# Designing a minibinder against SarZ

The target was the HTH-type transcriptional regulator SarZ from Flavobacteriales.

Target sequence: MIAFSEHLCFKTYAVSRYITGLYKPYLDEISLTYPQYLVMLVLWENGEMNISKIGEYLHLDNGTLTPLLKRMEKNGLLSRNRSMDDERVVLINLTEDGKVLKEQTKHIPEAVQSCFPLNGEKKKELMNTLDEILLAQNQSEI

Starting binder: HKTKFEQAAELMKEIFKEAKEGGEKDPNNFSDEIEDRLTDAYDLIDDEDYIFLFQFYKNYYLRNQ

Predicted structure:
């Protein structure tokens, strides 16, 4: 018999691979990786942001994000500039190409959701549970 | 011969070890020198592998130490 904890760990892994895999055919058409797409979602929603704030949304360190953002800058999707007020702050802005790319992605959330049939109440409950886990991760440092 | 993943892993291990020894313990505020070397490792592998290795070596070298 498989223990309950083994079922949870496996199911989490399988669901994560399944959901992120649903994005791949759409993201390949616009030459984005899934982590790059997540960065774009944050910037499309919020506009100019410093790198640390993007990291808070994505649960990633600046050191993790920096090479990914440099590649996205080289690809013409965003610019990276040090703040005039504090040179330690790196500000991220979408380019015009990055802004207009959003229109080519508007169908993606609905298309992916149609392949992942979770009703609204169950989806809300799952999101709340995941948020609790992610909050505990952020509060583990002392 | 070493794969790209193995090359990146060895490079990132060395980077994090040197960062710790040099007193750079905040992965949100690495020096430009460290960030440039991390970019070299990033260029060897895909985004998901880079994110994995970063988290692994951060936890090994920087967290709780």
């Amino acid at each position: 018999m498989i223990a309950f904890s083994e079922h949870l760990c496996f199911k989490t892994y399988a669901v994560s691979r399944y959901i992120t895999g649903l994005y791949k055919p759409y993201l390949d058409e616009i030459s984005l990786t899934y982590p790059q797409y997540l960065v774009m979602l944050v910037l499309w929603e919020n506009g100019e942001m410093n790198i640390s704030k993007i990291g808070e949304y994505l649960h990633l360190d600046n050191g993790t994000l920096t090479p990914l953002l440099k590649r996205m800058e080289k690809n013409g999707l965003l610019s990276r500039n040090r703040s005039m007020d504090d040179e330690r702050v790196v500000l991220i802005n979408l380019t015009e190409d990055g802004k207009v790319l959003k229109e080519q992605t508007k169908h993606i959330p609905e298309a992916v959701q149609s392949c992942f049939p979770l009703n609204g109440e169950k989806k809300k409950e799952l999101m709340n549970t995941l948020d609790e886990i992610l909050l505990a991760q952020n509060q583990s440092e002392i | 011969h070493k794969t790209k993943f193995e090359q990146a892993a060895e490079l990132m291990k060395e980077i994090f070890k040197e960062a710790k020894e040099g007193g750079e313990k905040d992965p949100n505020n690495f020096s430009d020198e460290i960030e440039d070397r991390l970019t070299d490792a990033y260029d060897l592998i895909d985004d998901e592998d880079y994110i994995f290795l970063f988290q692994f070596y951060k936890n090994y070298y920087l967290r709780n130490q």

All structures and binding effects described here were predicted by computation, and none was measured.

## Around target G63 and P67

The first mutant, E35W/F54Y, changed two helices of the binder. E35, on helix 2, had only grazed target T66 and K70, while F54, on helix 3, had rested against target D61, G63 and T64. The pair was predicted to be harmful, so the starting design remained the current lead. No reliable bound structure emerged, and either swap could have been responsible.

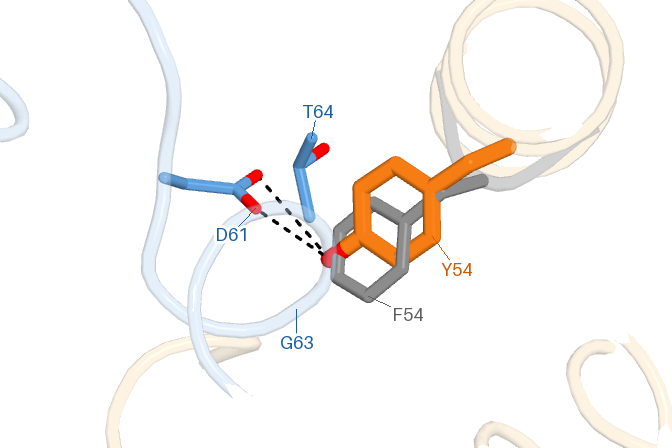
F54Y beside target D61, G63 and T64, with the old side chain in gray, the new one in orange and target residues in blue. In every panel, a dashed line is a polar contact in that particular model; some don't hold up in repeat predictions, and the text doesn't count them.

In P27N/Y42I, the binder's loop proline had touched target D61 and shared a backbone hydrogen bond with target G63, and Y42 had covered target P67, L68 and R71. These swaps were expected to hurt badly and were dropped. The binder could not be placed with confidence; a looser loop or a branched isoleucine in helix 2 may have been the cause.

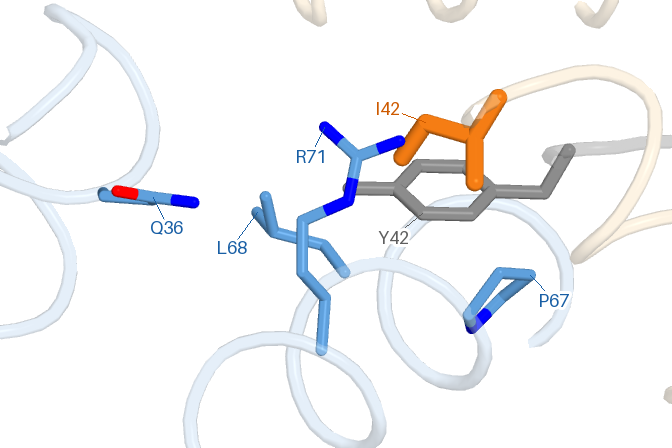
Y42I with target Q36, P67, L68 and R71.

A9S/F54Y paired a swap on helix 1, where A9 had no lasting target contact, with another try at the ring lying on target D61, G63 and T64. This mutant was predicted to be helpful and became the current lead. Y54 kept the ring's contacts and added a hydrogen bond to target D61. Binder F30 also settled against target G63, while binder K58 stopped packing against D61. A hydroxyl is a good partner for a carboxylate, making Y54 the likelier contributor, although it was never tested alone. In hindsight, suspicion in the first mutant fell on the tryptophan.

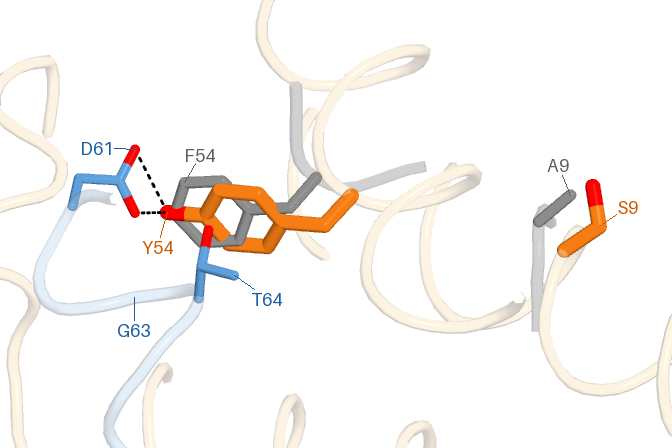
F54Y and A9S, shown with target D61, G63 and T64.

E48D/Y50L/Y54F altered helix 3 alone. Binder E48 had leaned on target P35, Y50 had touched target T64 and P67 while hydrogen bonding to the G63 backbone, and Y54 had held the new bond to target D61. The combination was predicted to be very harmful and was discarded. It gave no dependable complex, but neither leucine nor phenylalanine has a hydroxyl, so lost hydrogen bonding was a plausible reason.

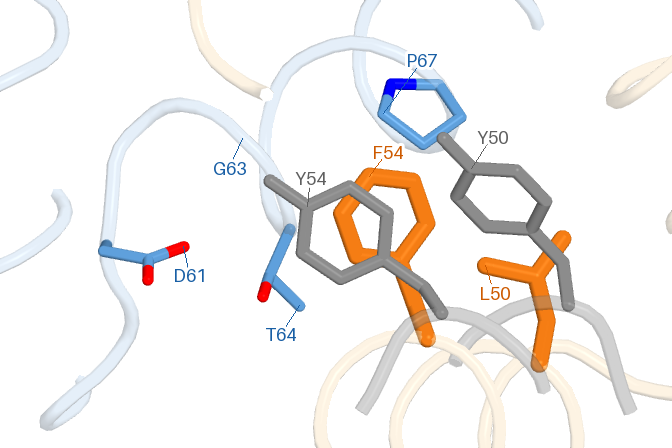
Y54F and Y50L near target D61, G63, T64 and P67.

## The target's T33–P35 patch and the neighboring helix

Next came F30Y/D47T. Binder F30 had touched target G63, and D47, at the start of helix 3, had hydrogen bonded to target T33 while nestling among T33, P35 and L68. The mutant was expected to hurt considerably, and the current lead stood. Y30 still met target G63, but T47 retained only P35, and binder Y54 lost touch with target T64. The losses pointed toward position 47, where threonine probably could not reproduce the fit of the carboxylate.

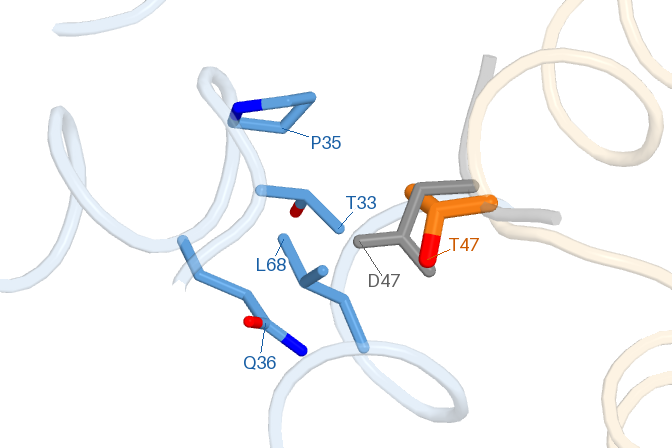
D47T among target T33, P35, Q36 and L68.

E35K/L38K put two lysines into helix 2, where E35 had brushed target T66 and K70 and L38 had sat against target G63. Predicted to be strongly harmful, the pair was set aside. No trustworthy arrangement of the two proteins was found. Burying a charge in place of leucine could have been costly, as could bringing a lysine near target K70.

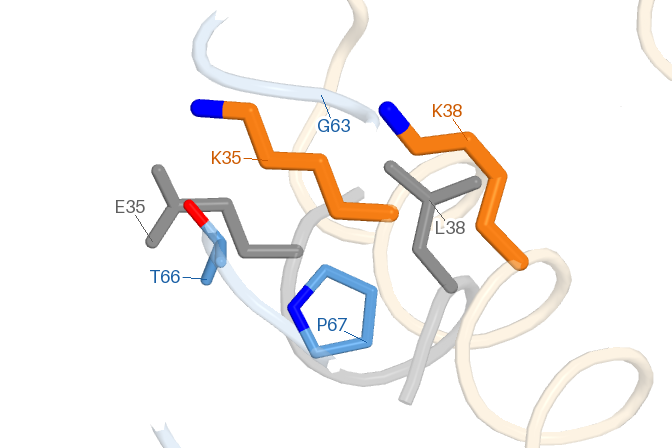
L38K and E35K with target G63, T66 and P67.

L38Y/Y42Q/Y50E replaced three binder residues facing one target helix. On that helix, L38 had met G63, Y42 had met P67, L68 and R71, and Y50 had engaged G63, T64 and P67. Together the swaps were expected to hurt severely, and none was kept. The binding mode was left uncertain. Crowding at position 38 and the exchange of aromatic surface for polar or charged groups were both possible explanations.

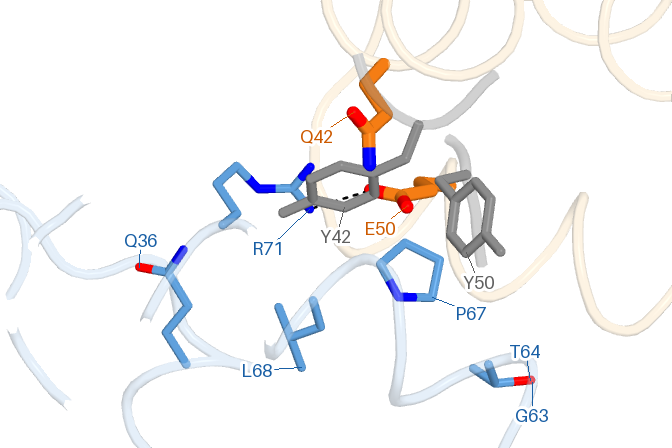
Y42Q and Y50E near target G63, T64, P67, L68 and R71.

In D36K/Q55K, binder D36 had formed a salt bridge with target K70, whereas Q55 had no regular partner. The mutant was predicted to be harmless but offered no clear gain, so the current lead was unchanged. K36 made no consistent contact, and K55 just reached target H59 and L60. The salt bridge therefore seemed dispensable, as exposed ion pairs often are, though some compensation by K55 could not be excluded.

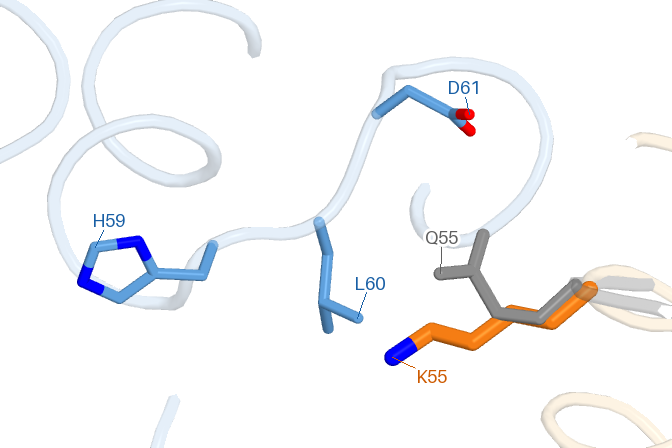
Q55K beside target H59, L60 and D61.

D47P/I51V returned to the start of helix 3, where D47 had engaged target T33, P35 and L68, and I51 had spanned target P35 and T64. These swaps were expected to hurt and were not carried forward. P47 touched only target T33, without the hydrogen bond, and V51 only target T64. Neither reached P35 any longer, which suggested that this patch needed the reach of the original side chains.

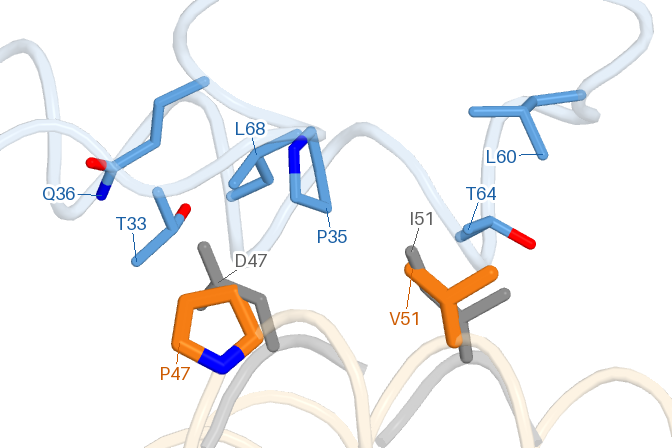
D47P and I51V with target T33, P35, T64 and L68.

## Along the target helix from N62 to R71

E35Y was a single swap of the binder glutamate that had skimmed target T66 and K70. It was predicted to be helpful, and this mutant became the current lead. Y35 lay against target N62 and T66, and that added packing apparently outweighed several losses: the hydrogen bonds from binder P27 to target G63 and from binder T39 to target K70, and the contact of binder F30 with G63. Given the earlier tryptophan mutant, aromatic bulk alone was probably not enough.

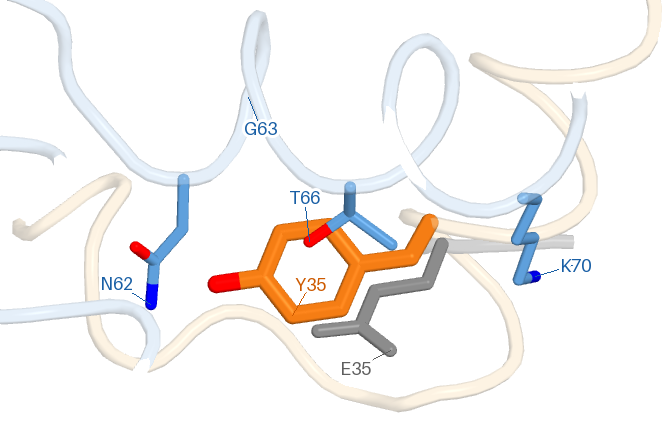
E35Y near target N62, G63, T66 and K70.

P27K/D43Q removed the binder proline resting on target D61 and the aspartate paired with target R71. The prediction was that this would be very harmful, and both swaps were dropped. K27 only grazed target E141, and Q43 only grazed R71. Binder F30 regained target G63, and the backbones of binder Y42 and I45 bonded to R71, but these gains seemingly could not replace the proline contact, the salt bridge or both.

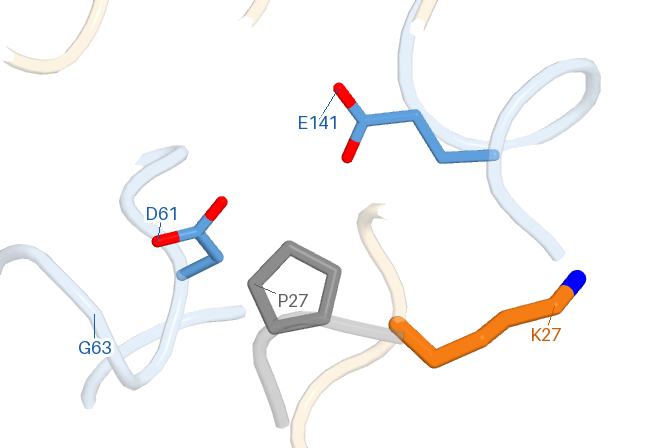
P27K with target D61, G63 and E141.

D43E/Y54E lengthened the binder acid paired with target R71 and replaced the tyrosine that had touched target G63 and hydrogen bonded to D61. This mutant was expected to hurt greatly and was rejected. E43 switched to target K74, while R71 engaged binder D47 and the backbone at positions 42 and 45. E54 hydrogen bonded to target T64 but placed its negative charge close to D61, and binder L38 lost target G63. Repulsion from D61 was a likely part of the cost.

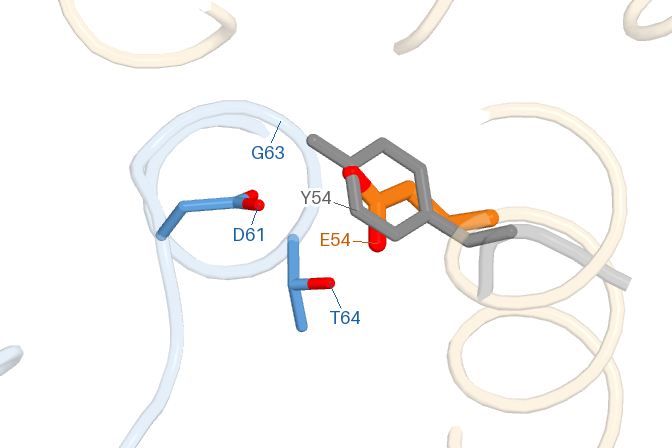
Y54E beside target D61, G63 and T64.

In N29Q/Y42A, the binder's loop residue N29 by then had no stable target contact, while Y42 still covered target P67, L68 and R71. The pair was expected to help and became the current lead. Q29 also stayed free of the target. A42 kept P67, and target R71 now hydrogen bonded to the backbones of binder A42 and I45 and formed a salt bridge with binder D47, which also packed against target L68. Removing the ring may have let this region fit more closely. Isoleucine and glutamine might not have left the same room, but all three replacements came with other swaps.

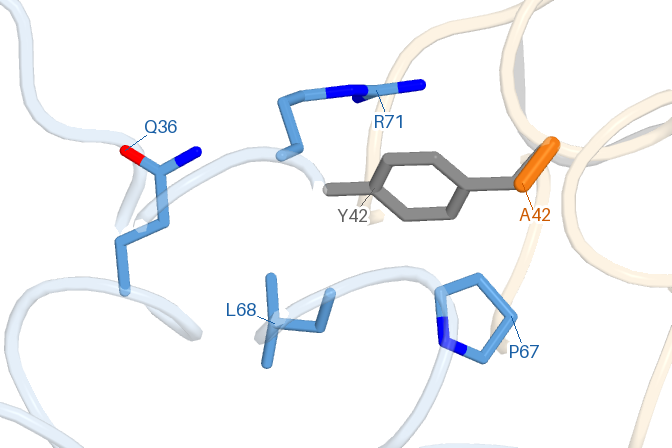
Y42A with target Q36, P67, L68 and R71.

## Binder helices 1 and 2 and the loop beside target R71

L11M/E14S/I45V combined two helix 1 positions that had no persistent target contact with a loop residue whose backbone bonded to target R71. It was predicted to be harmless, with no real advantage, and was not adopted. M11 and S14 remained off the interface, and V45 kept the bond, presumably because a backbone contact depends little on such a modest side-chain change.

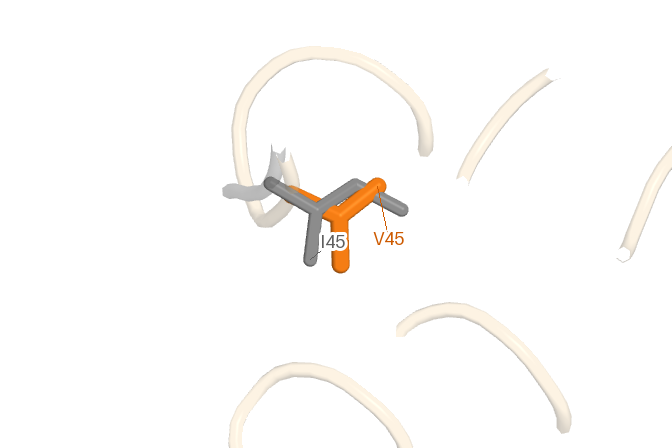
I45V in a loop of the binder.

Y35F/D43M changed the binder ring lying across target N62, G63 and T66, along with an aspartate that now only brushed target R71. The swaps were predicted to be harmful, leaving the current lead in place. F35 kept the same partners and M43 packed against R71, so the contacts did not explain the result. Losing either the hydroxyl or the negative charge near the arginine might have mattered.

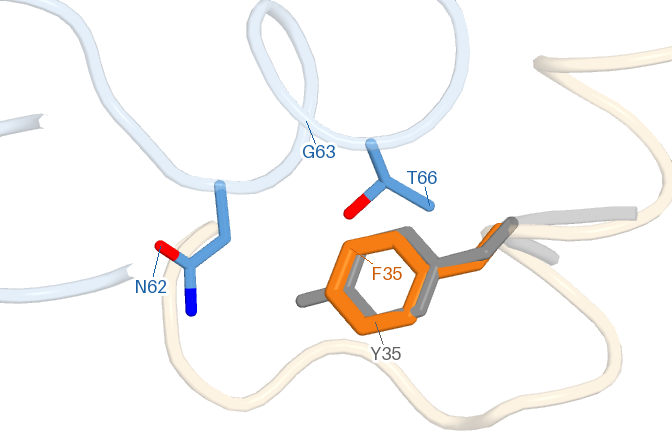
Y35F against target N62, G63 and T66.

K13E reversed a charge on binder helix 1, at a position without a steady target partner. It was expected to make little difference and was not retained. E13 found no partner either, consistent with a position outside the interface.

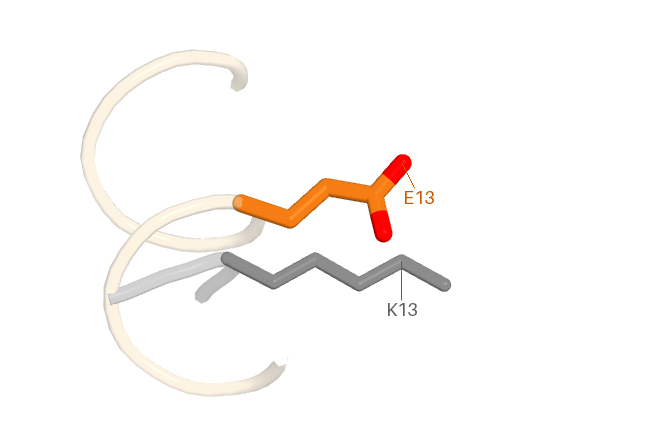
K13E on helix 1 of the binder.

K2P/F5Y/D46S changed two residues near the binder's N terminus, neither in regular contact with the target, and a loop aspartate that had lightly touched target R71. This mutant was predicted to be helpful and took over as the current lead. P2 and Y5 gained no contacts, and S46 touched R71 just as lightly, so the interface offered no explanation. An effect on the binder's own fold was possible, since serine often caps the start of a helix.

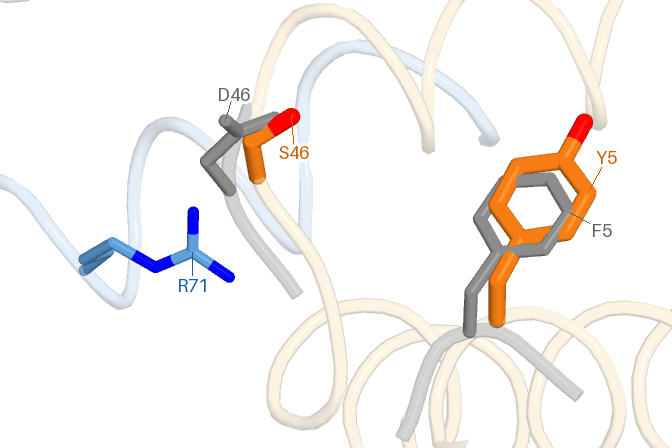
D46S and F5Y, shown with target R71.

## The interface as a whole

That mutant was the best design overall, with predicted binding far better than that of the starting design. It carried K2P/F5Y/A9S/N29Q/E35Y/Y42A/D46S/F54Y.

Final binder: HPTKYEQASELMKEIFKEAKEGGEKDPNQFSDEIYDRLTDAADLISDEDYIFLYQFYKNYYLRNQ

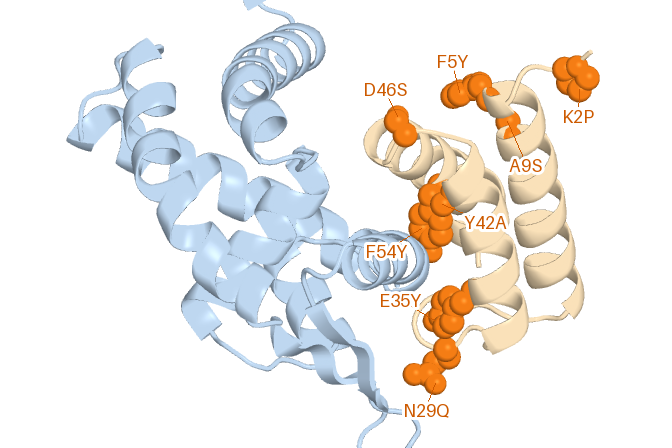
The whole final complex, with the target in pale blue, the binder in pale orange and side chains that differ from the start as orange spheres.

The predictions favored a binder that covered the target's D61–R71 stretch with tyrosines at three positions: Y35 over target N62, G63 and T66, Y50 over T64 and P67 with a hydrogen bond to the G63 backbone, and Y54 with a hydrogen bond to D61. Near target R71, they favored a small residue at binder position 42 and aspartates at 43 and 47. Binder D47 also hydrogen bonded to target T33 and Q36, while binder E48 and I51 covered target P35. In the binder's loop, P27 and N28 held target D61 and N62. Further salt bridges joined binder D32 to target R82, binder K58 to target D61 and E141, and binder D36 to target K70, the last apparently optional.

The evidence on what to avoid came from combined swaps and was less certain for any one position. The predictions went against mutants with an acid at binder position 54 beside target D61, tryptophan, lysine or phenylalanine at 35, a shorter side chain at 51, or replacements for P27, L38, D43, D47 or Y50. Overall, they favored hydroxyl-bearing rings around target G63, and room and negative charge around target R71.